Engineer: The target is a bacterial tartronate semialdehyde reductase, possibly just one domain of it. The site is mostly helical, with adjoining loops.

Target sequence: MTMKVGFIGLGIMGKPMSKNLLKAGYSLVVADRNPEAIADVIAAGAETASTAKAIAEQCDVIITMLPNSPHVKEVALGENGIIEGAKPGTVLIDMSSIAPLASREISEALKAKGIDMLDAPVSGGEPKAIDGTLSVMVGGDKAIFDKYYDLMKAMAGSVVHTGEIGAGNVTKLANQVIVALNIAAMSEALTLATKAGVNPDLVYQAIRVDWRAVPCWMPKRRW

Starting minibinder, with two helices: MSAEELIELIKQMIEEQIDELEFDLEMLEEESDDDDDDDDEENEAMKEVVQRQIERLRRTLRLFQ

Backbone model:
């Protein structure tokens, strides 16, 4: 079986993700509005097509990595979208961070045409997109998840099924809550030390051994 | 790292997370203009949780004032 993978969206996250798929040996057909991003990924071995429809006509699985819900809806369901080119049995893996409700609505519309969907947002930011160590949180049908596990794992340090369609983006939002609370907790703890006249950097160094690093915290520090 | 450099890094992390949460909130608000009431309750609950964290981080940021 020679699987051809569509990849739509070559921004800060999508470009390195697509390159990791190429490094893993996948055949890609890519699209983006930025011709420089397309050229860069073609130089790494990808093909290109002009529309999401044209990608869907030649790919059995399509990954989207787009800025928001309206962009995903347009690419999936709009004019020259995936829905116009895909055959029954095609799978959309949407790795964008969008509203869980939007994922469910898009999935329902695609399912009417025999197209399956996973919502598979990521966590880890650009450094982990480059390294291929993203955390991928996936909602959708378990059998479809299992079928495309290796594809998603090529871009990831972990790939976890968290429930039905929409559960991936719910999990992403839940993670955002944890990150916010961890930042607030650390910030308030160090503020307490500062107001008490204690050097917060020394306090941080003393307690960091027991404190699990906030993921977004560690990538932003050089030491 | 100096204490001043650490404090500026923390303020930057707070501000960046607020920006991410505001993006998440905007994304959820776009869907809440939907016509169907069943999905509105779940979406509104998620918006409330996100808004609470934005407010928490803003209060935390004021501590560095």
């Amino acid at each position: 079986m020679t699987m051809k993978v569509g990849f739509i969206g070559l921004g800060i996250m999508g470009k390195p993700m697509s390159k990791n798929l190429l490094k893993a040996g996948y055949s890609l057909v890519v699209a983006d509005r930025n011709p420089e991003a397309i050229a860069d990924v073609i130089a790494a071995g990808a093909e290109t097509a002009s529309t999401a429809k044209a990608i869907a006509e030649q790919c059995d699985v399509i990954i989207t990595m787009l800025p928001n819900s309206p962009h995903v809806k347009e690419v999936a369901l709009g004019e020259n979208g995936i829905i116009e080119g895909a055959k029954p049995g095609t799978v959309l893996i949407d790795m964008s961070s969008i509203a869980p409700l939007a994922s469910r609505e898009i999935s329902e519309a695609l399912k009417a045409k025999g197209i399956d969907m996973l919502d598979a947002p990521v966590s880890g930011g650009e450094p982990k997109a480059i390294d291929g160590t993203l955390s991928v949180m996936v909602g959708g049908d378990k059998a479809i998840f299992d079928k495309y596990y290796d594809l998603m794992k090529a871009m990831a340090g972990s790939v976890v099924h968290t429930g039905e369609i929409g559960a991936g983006n719910v999990t992403k939002l839940a993670n955002q809550v944890i990150v916010a609370l961890n930042i607030a907790a650390m910030s308030e703890a160090l503020t307490l030390a500062t107001k008490a006249g204690v050097n917060p950097d020394l306090v941080y160094q003393a307690i960091r051994v027991d404190w699990r690093a906030v993921p977004c915290w560690m990538p932003k520090r050089r030491w | 790292m100096s204490a001043e450099e650490l404090i500026e890094l923390i303020k930057q992390m707070i501000e960046e997370q607020i920006d991410e949460l505001e993006f998440d909130l905007e994304m959820l608000e776009e869907e809440s203009d939907d016509d169907d009431d069943d999905d509105d309750e779940e979406n509104e609950a998620m918006k409330e949780v996100v808004q609470r964290q934005i407010e928490r981080l803003r209060r935390t940021l004021r501590l560095f004032q």

Analyst: Every structure and binding change here comes from a computational model judging predicted interfaces; none is measured.

Engineer: The first round is L9I/Q53H. Binder Leu9 rests against target Arg221, and binder Gln53 against target Val177 and Ala180. Should this pair be avoided?

Analyst: Yes, predicted binding drops, so the start remains the current lead. Ile9 has no steady contact, and His53 trades target Ala180 for Leu181. Either loss could be responsible.

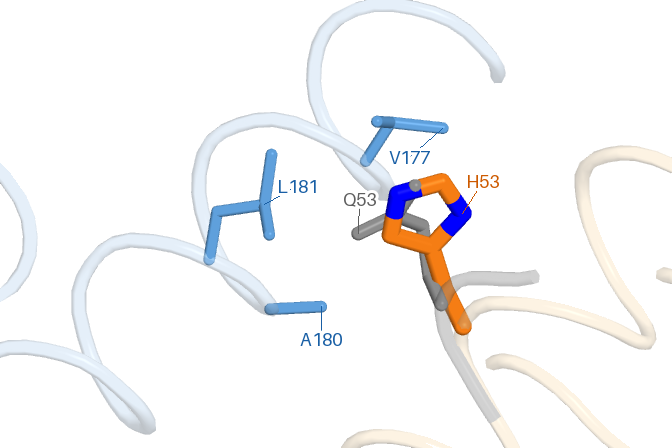
Q53H beside target Val177, Ala180 and Leu181, with the old side chain gray, the new one orange and target residues blue. Here and below, any dashes link polar atoms that lie close in one sampled model; the text goes by what most predictions agree on, which may be fewer bonds.

Engineer: Binder Ile10 meets target Ser187 and Trp217. With I10L, does the binder hold on any differently?

Analyst: Yes, it is predicted to hold better, and becomes the current lead. Leu10 only brushes target Met186, Ser187, Leu190 and Trp217, so its contacts don't readily explain the gain.

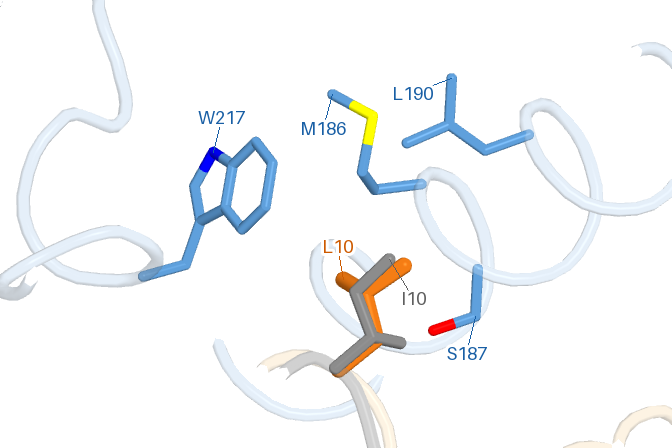
I10L beside target Met186, Ser187, Leu190 and Trp217.

Engineer: Binder Gln17 touches target Val179, Ala180 and Ile183 and hydrogen-bonds to Gln176's backbone. Binder Glu31 salt-bridges target Lys73, touches Ala99 and Ala102, and lies near like-charged Glu105. Up, down or flat for Q17I/E31Y?

Analyst: Far down, in the model. Ile17 keeps the packing but cannot make that hydrogen bond. Tyr31 gives up the salt bridge and lies against target Ser69, Leu101, Ala102 and Glu105. Their effects can't be separated.

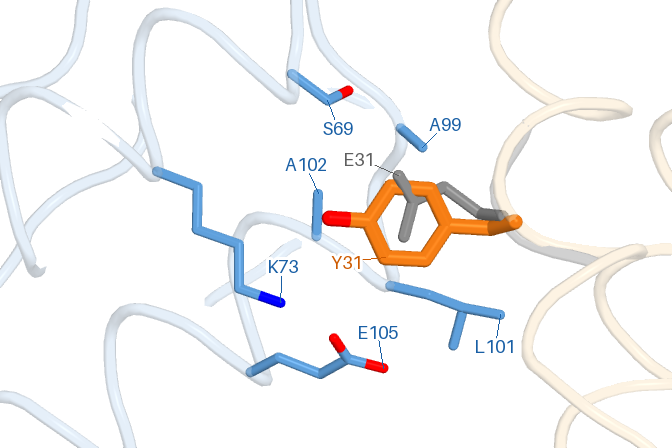
E31Y beside target Lys73, Leu101, Ala102 and Glu105.

Engineer: Binder Ile14 grazes target Ile183 and Ser187. Should I14V be avoided?

Analyst: Not necessarily; predicted binding is about the same, and the current lead stays. Val14 sits against target Ile183, suggesting the lost carbon contributes little.

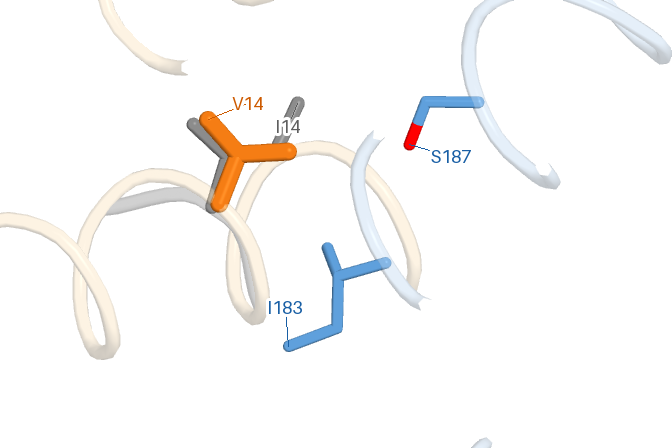
I14V beside target Ile183 and Ser187.

Engineer: E31S/L57I changes binder Glu31, the partner of target Lys73, and binder Leu57, which covers target Ala180 and Ala184. Does the hold change?

Analyst: Yes, the predicted hold is far weaker. Ser31 touches only target Leu101, and Ile57 only Ala180. Reduced packing at either position may contribute.

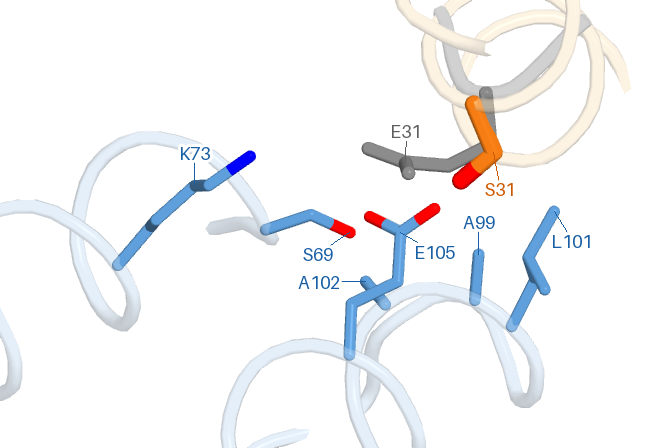
E31S beside target Lys73, Leu101 and Ala102.

Engineer: Binder Met1 skims target Asp201, and binder Leu28 leans on target Leu173. Up, down or flat for M1F/L28F?

Analyst: Sharply down, by prediction. Both phenylalanines merely graze those partners, and binder Gln17 and Glu31 lose contacts. Perhaps the added bulk shifts the first helix.

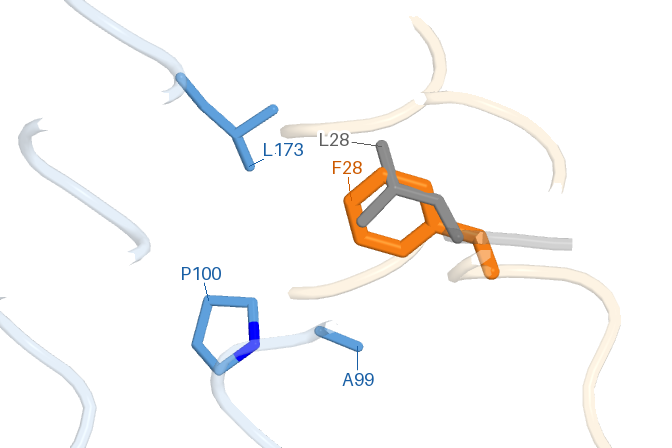
L28F beside target Ala99, Pro100 and Leu173.

Engineer: Binder Arg56 contacts target Leu181 and Ala184, while binder Leu63 contacts target Glu188. Should R56H/L63F be avoided?

Analyst: Yes, computed binding falls. Phe63 adds target Thr191, but His56 loses target Leu181. Arginine's reach may matter, though neither mutation is isolated.

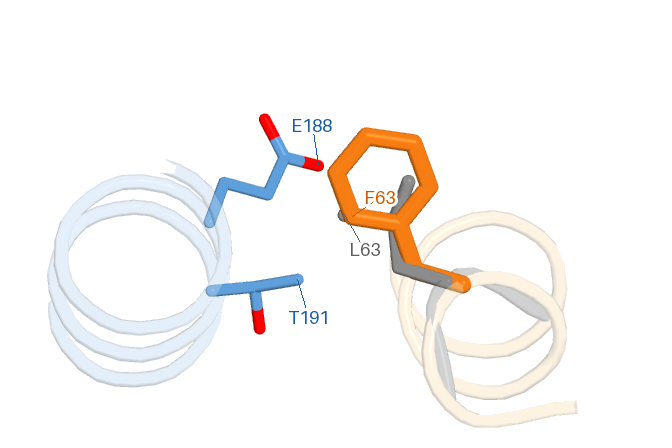
L63F beside target Glu188 and Thr191.

Engineer: Binder Met13 lies against target Ile183 and Met218, and binder Leu28 against target Leu173. Does M13F/L28P hold on differently?

Analyst: Yes, far worse in the model, which cannot place the binder reliably. Proline probably disrupts the helix, though the rigid ring of Phe13 could also fit poorly.

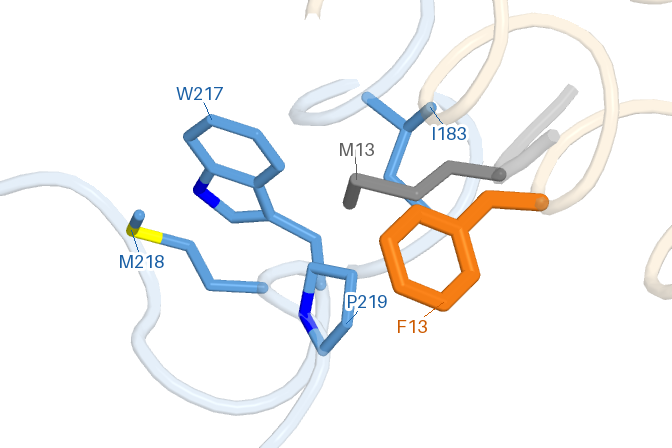
M13F beside target Ile183, Trp217 and Met218.

Engineer: E31N/L57Y again replaces the binder's glutamate beside target Lys73 and its leucine over target Ala180 and Ala184. Up, down or flat?

Analyst: Predicted binding is far down, with no trustworthy arrangement to read contacts from. Tyrosine may be too large for the alanine patch, but Asn31 could share the blame.

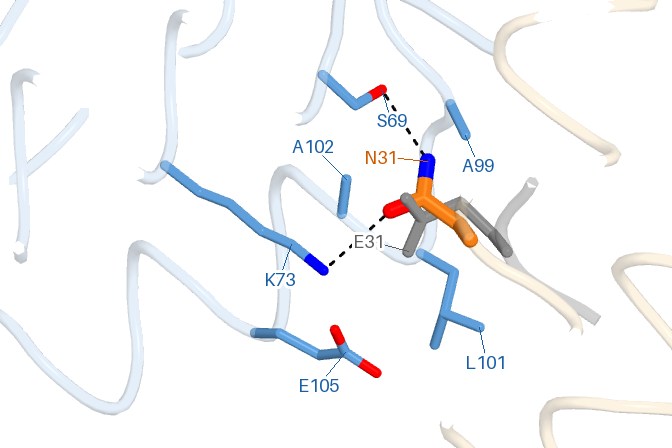
E31N beside target Lys73, Ala99 and Ala102.

Engineer: Binder Thr60 touches target Ala184 and hydrogen-bonds to Glu188. Should T60G be avoided?

Analyst: Yes, modelled binding drops steeply. Gly60 makes no lasting contact. Losing the hydroxyl and the packing probably hurts, and glycine may also loosen the helix.

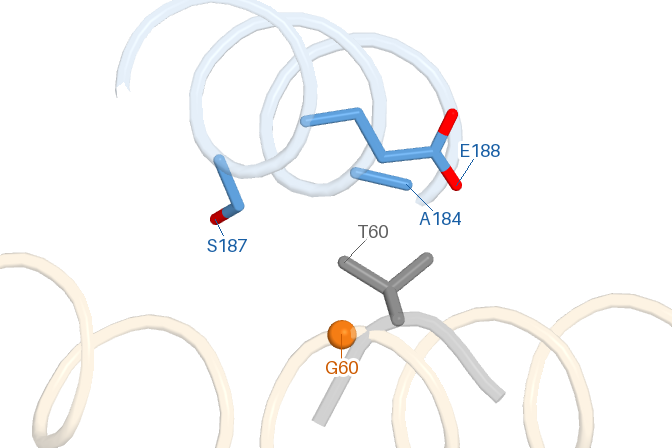
T60G beside target Ala184, Ser187 and Glu188.

Engineer: Binder Leu21 lightly touches target Gln176 and Ala180, and binder Glu42 salt-bridges target Arg104. Does L21I/E42D alter the hold?

Analyst: Yes, it is predicted to be much weaker, and the placement is uncertain. The shorter aspartate might miss the arginine, or isoleucine's branching near the backbone might suit the helix less well.

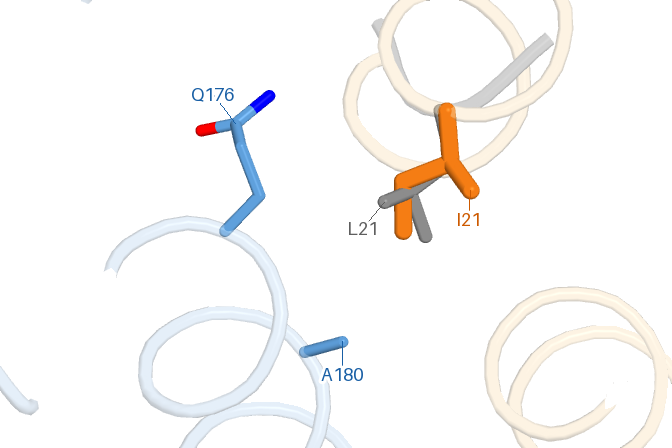
L21I beside target Gln176 and Ala180.

Engineer: Binder Val50 just reaches target Leu173. Up, down or flat for V50G?

Analyst: Far down, with no dependable complex predicted. So slight a contact hardly explains that; valine may instead support the binder's own fold.

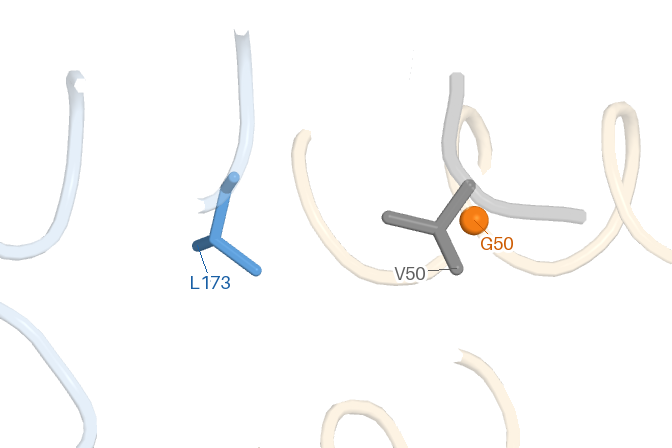
V50G beside target Leu173.

Engineer: Binder Leu57 sits on target Ala180 and Ala184. Should L57R, on its own, be avoided?

Analyst: Yes, expected binding falls greatly, and no convincing bound structure emerges. Two methyl groups offer a charge no partner, so this patch probably needs a well-fitting nonpolar side chain.

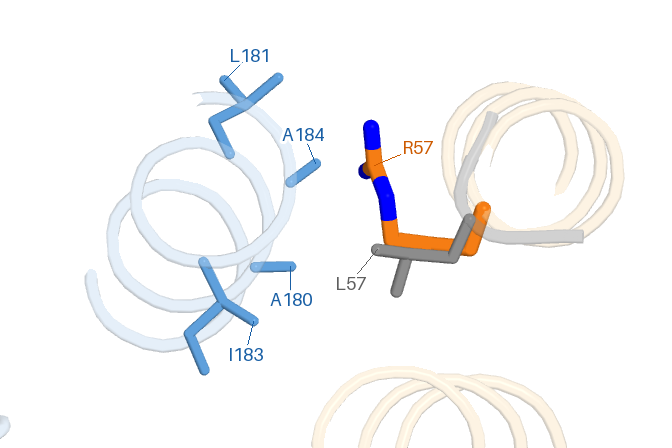
L57R beside target Ala180, Leu181, Ile183 and Ala184.

Engineer: Binder Ile7 has no steady target contact, while binder Met27 touches target Ile98, Ala99 and Leu173. Does I7F/M27E hold on any differently?

Analyst: Yes, it is predicted to hold better, and both mutations join I10L in the current lead. Phe7 reaches target Leu190, Thr191 and Thr194. Glu27 nestles against target Asn68, Ser69, Ile98 and Ala99, hydrogen-bonding to Ser69's side chain and the backbones of Ser69 and Ala99. The ring's reach, the carboxylate's fit to these loops, or both may help.

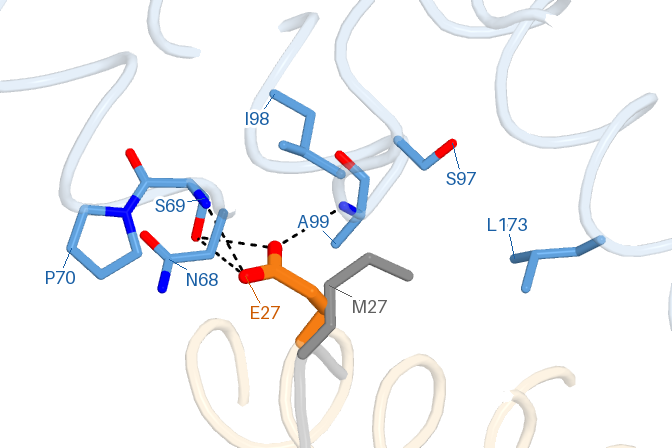
M27E beside target Asn68, Ser69, Ile98 and Ala99.

Engineer: Binder Ile14 makes glancing contact with target Ile183 and Ser187. Up, down or flat for I14F?

Analyst: Far down in the prediction, with no reliable placement. Since valine is tolerated, the space probably fits a modest side chain but not a ring.

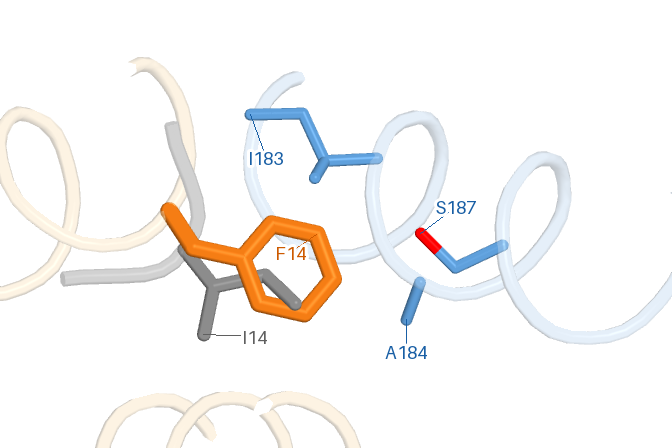
I14F beside target Ile183, Ala184 and Ser187.

Engineer: Binder Leu6 touches target Leu190 and Pro200. Binder Glu31 now contacts target Leu101 and Ala102, still bridging to Lys73 and sitting near Glu105. Should L6W/E31M be avoided?

Analyst: No, it boosts predicted binding, and both mutations enter the current lead. Trp6 keeps leucine's contacts, adds target Asp201, Tyr204 and Trp223, and hydrogen-bonds to Asp201. Met31 keeps the packing while shedding both the salt bridge and the like-charge pairing. The bridge thus seems dispensable here, though neither mutation can take sole credit.

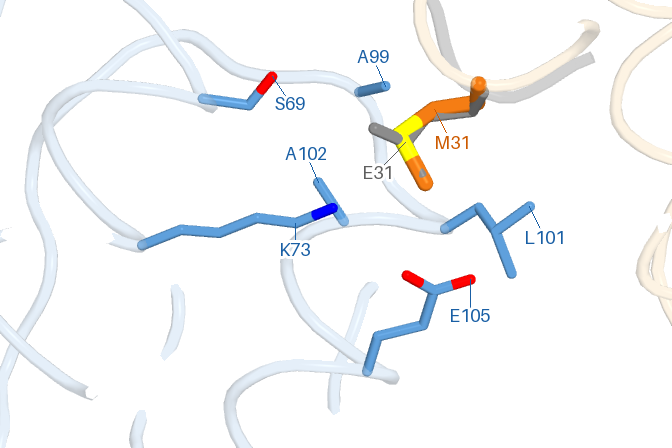
E31M beside target Lys73, Leu101, Ala102 and Glu105.

Engineer: Binder Asn43 brushes target Leu101. Does N43F change the hold?

Analyst: Yes, the modelled hold weakens, so the current lead stays. Phe43 settles on target Leu101, but binder Glu27 loses target Ile98 and binder Met46 loses target Pro100. The ring may nudge them out of place.

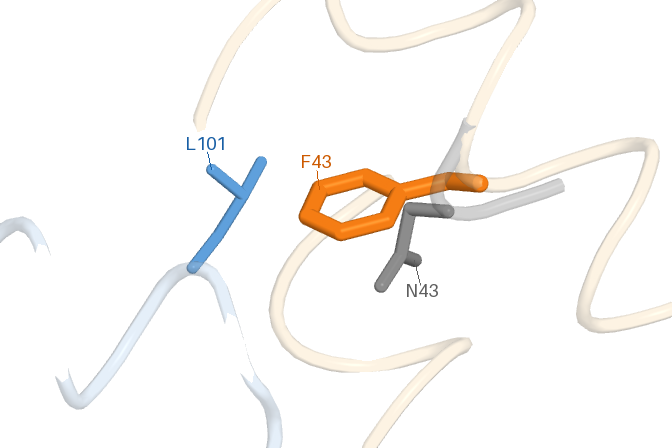
N43F beside target Leu101.

Engineer: Which design is best overall?

Analyst: The one carrying L6W/I7F/I10L/M27E/E31M. It is predicted to bind far better than the start, with a confidently modelled interface.

Final sequence: MSAEEWFELLKQMIEEQIDELEFDLEELEEMSDDDDDDDDEENEAMKEVVQRQIERLRRTLRLFQ

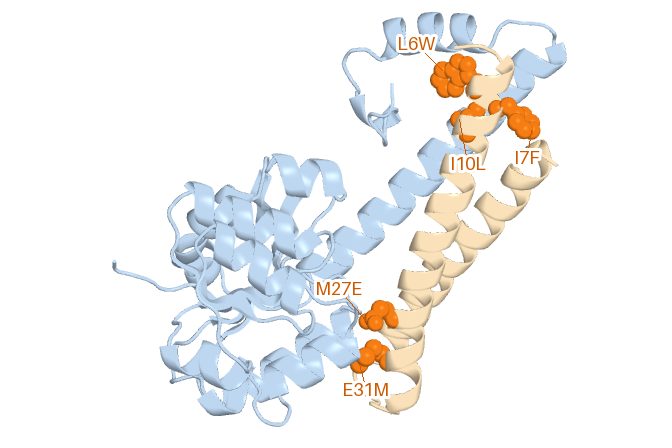
The whole final complex, with the target pale blue, the binder pale orange and side chains that differ from the start as orange spheres.

Engineer: What does this target want from a binder?

Analyst: The predictions favor fitted nonpolar side chains along the target's helix: binder Leu57 over target Ala180 and Ala184, leucine at binder position 10, and isoleucine or valine at 14. They also favor a hydrogen-bond donor, binder Thr60, facing target Glu188.

On the evidence of paired mutations, they favor aromatics at binder positions 6 and 7 near target Leu190, glutamate at 27 against the target's Ser69 and Ala99, and methionine at 31 on target Leu101 and Ala102. With the same caveat, they favor keeping binder Gln17's hydrogen bond and Glu42's salt bridge.

They disfavor glycine at binder positions 50 and 60, arginine at 57, phenylalanine at 14 or 43, and probably proline within a helix.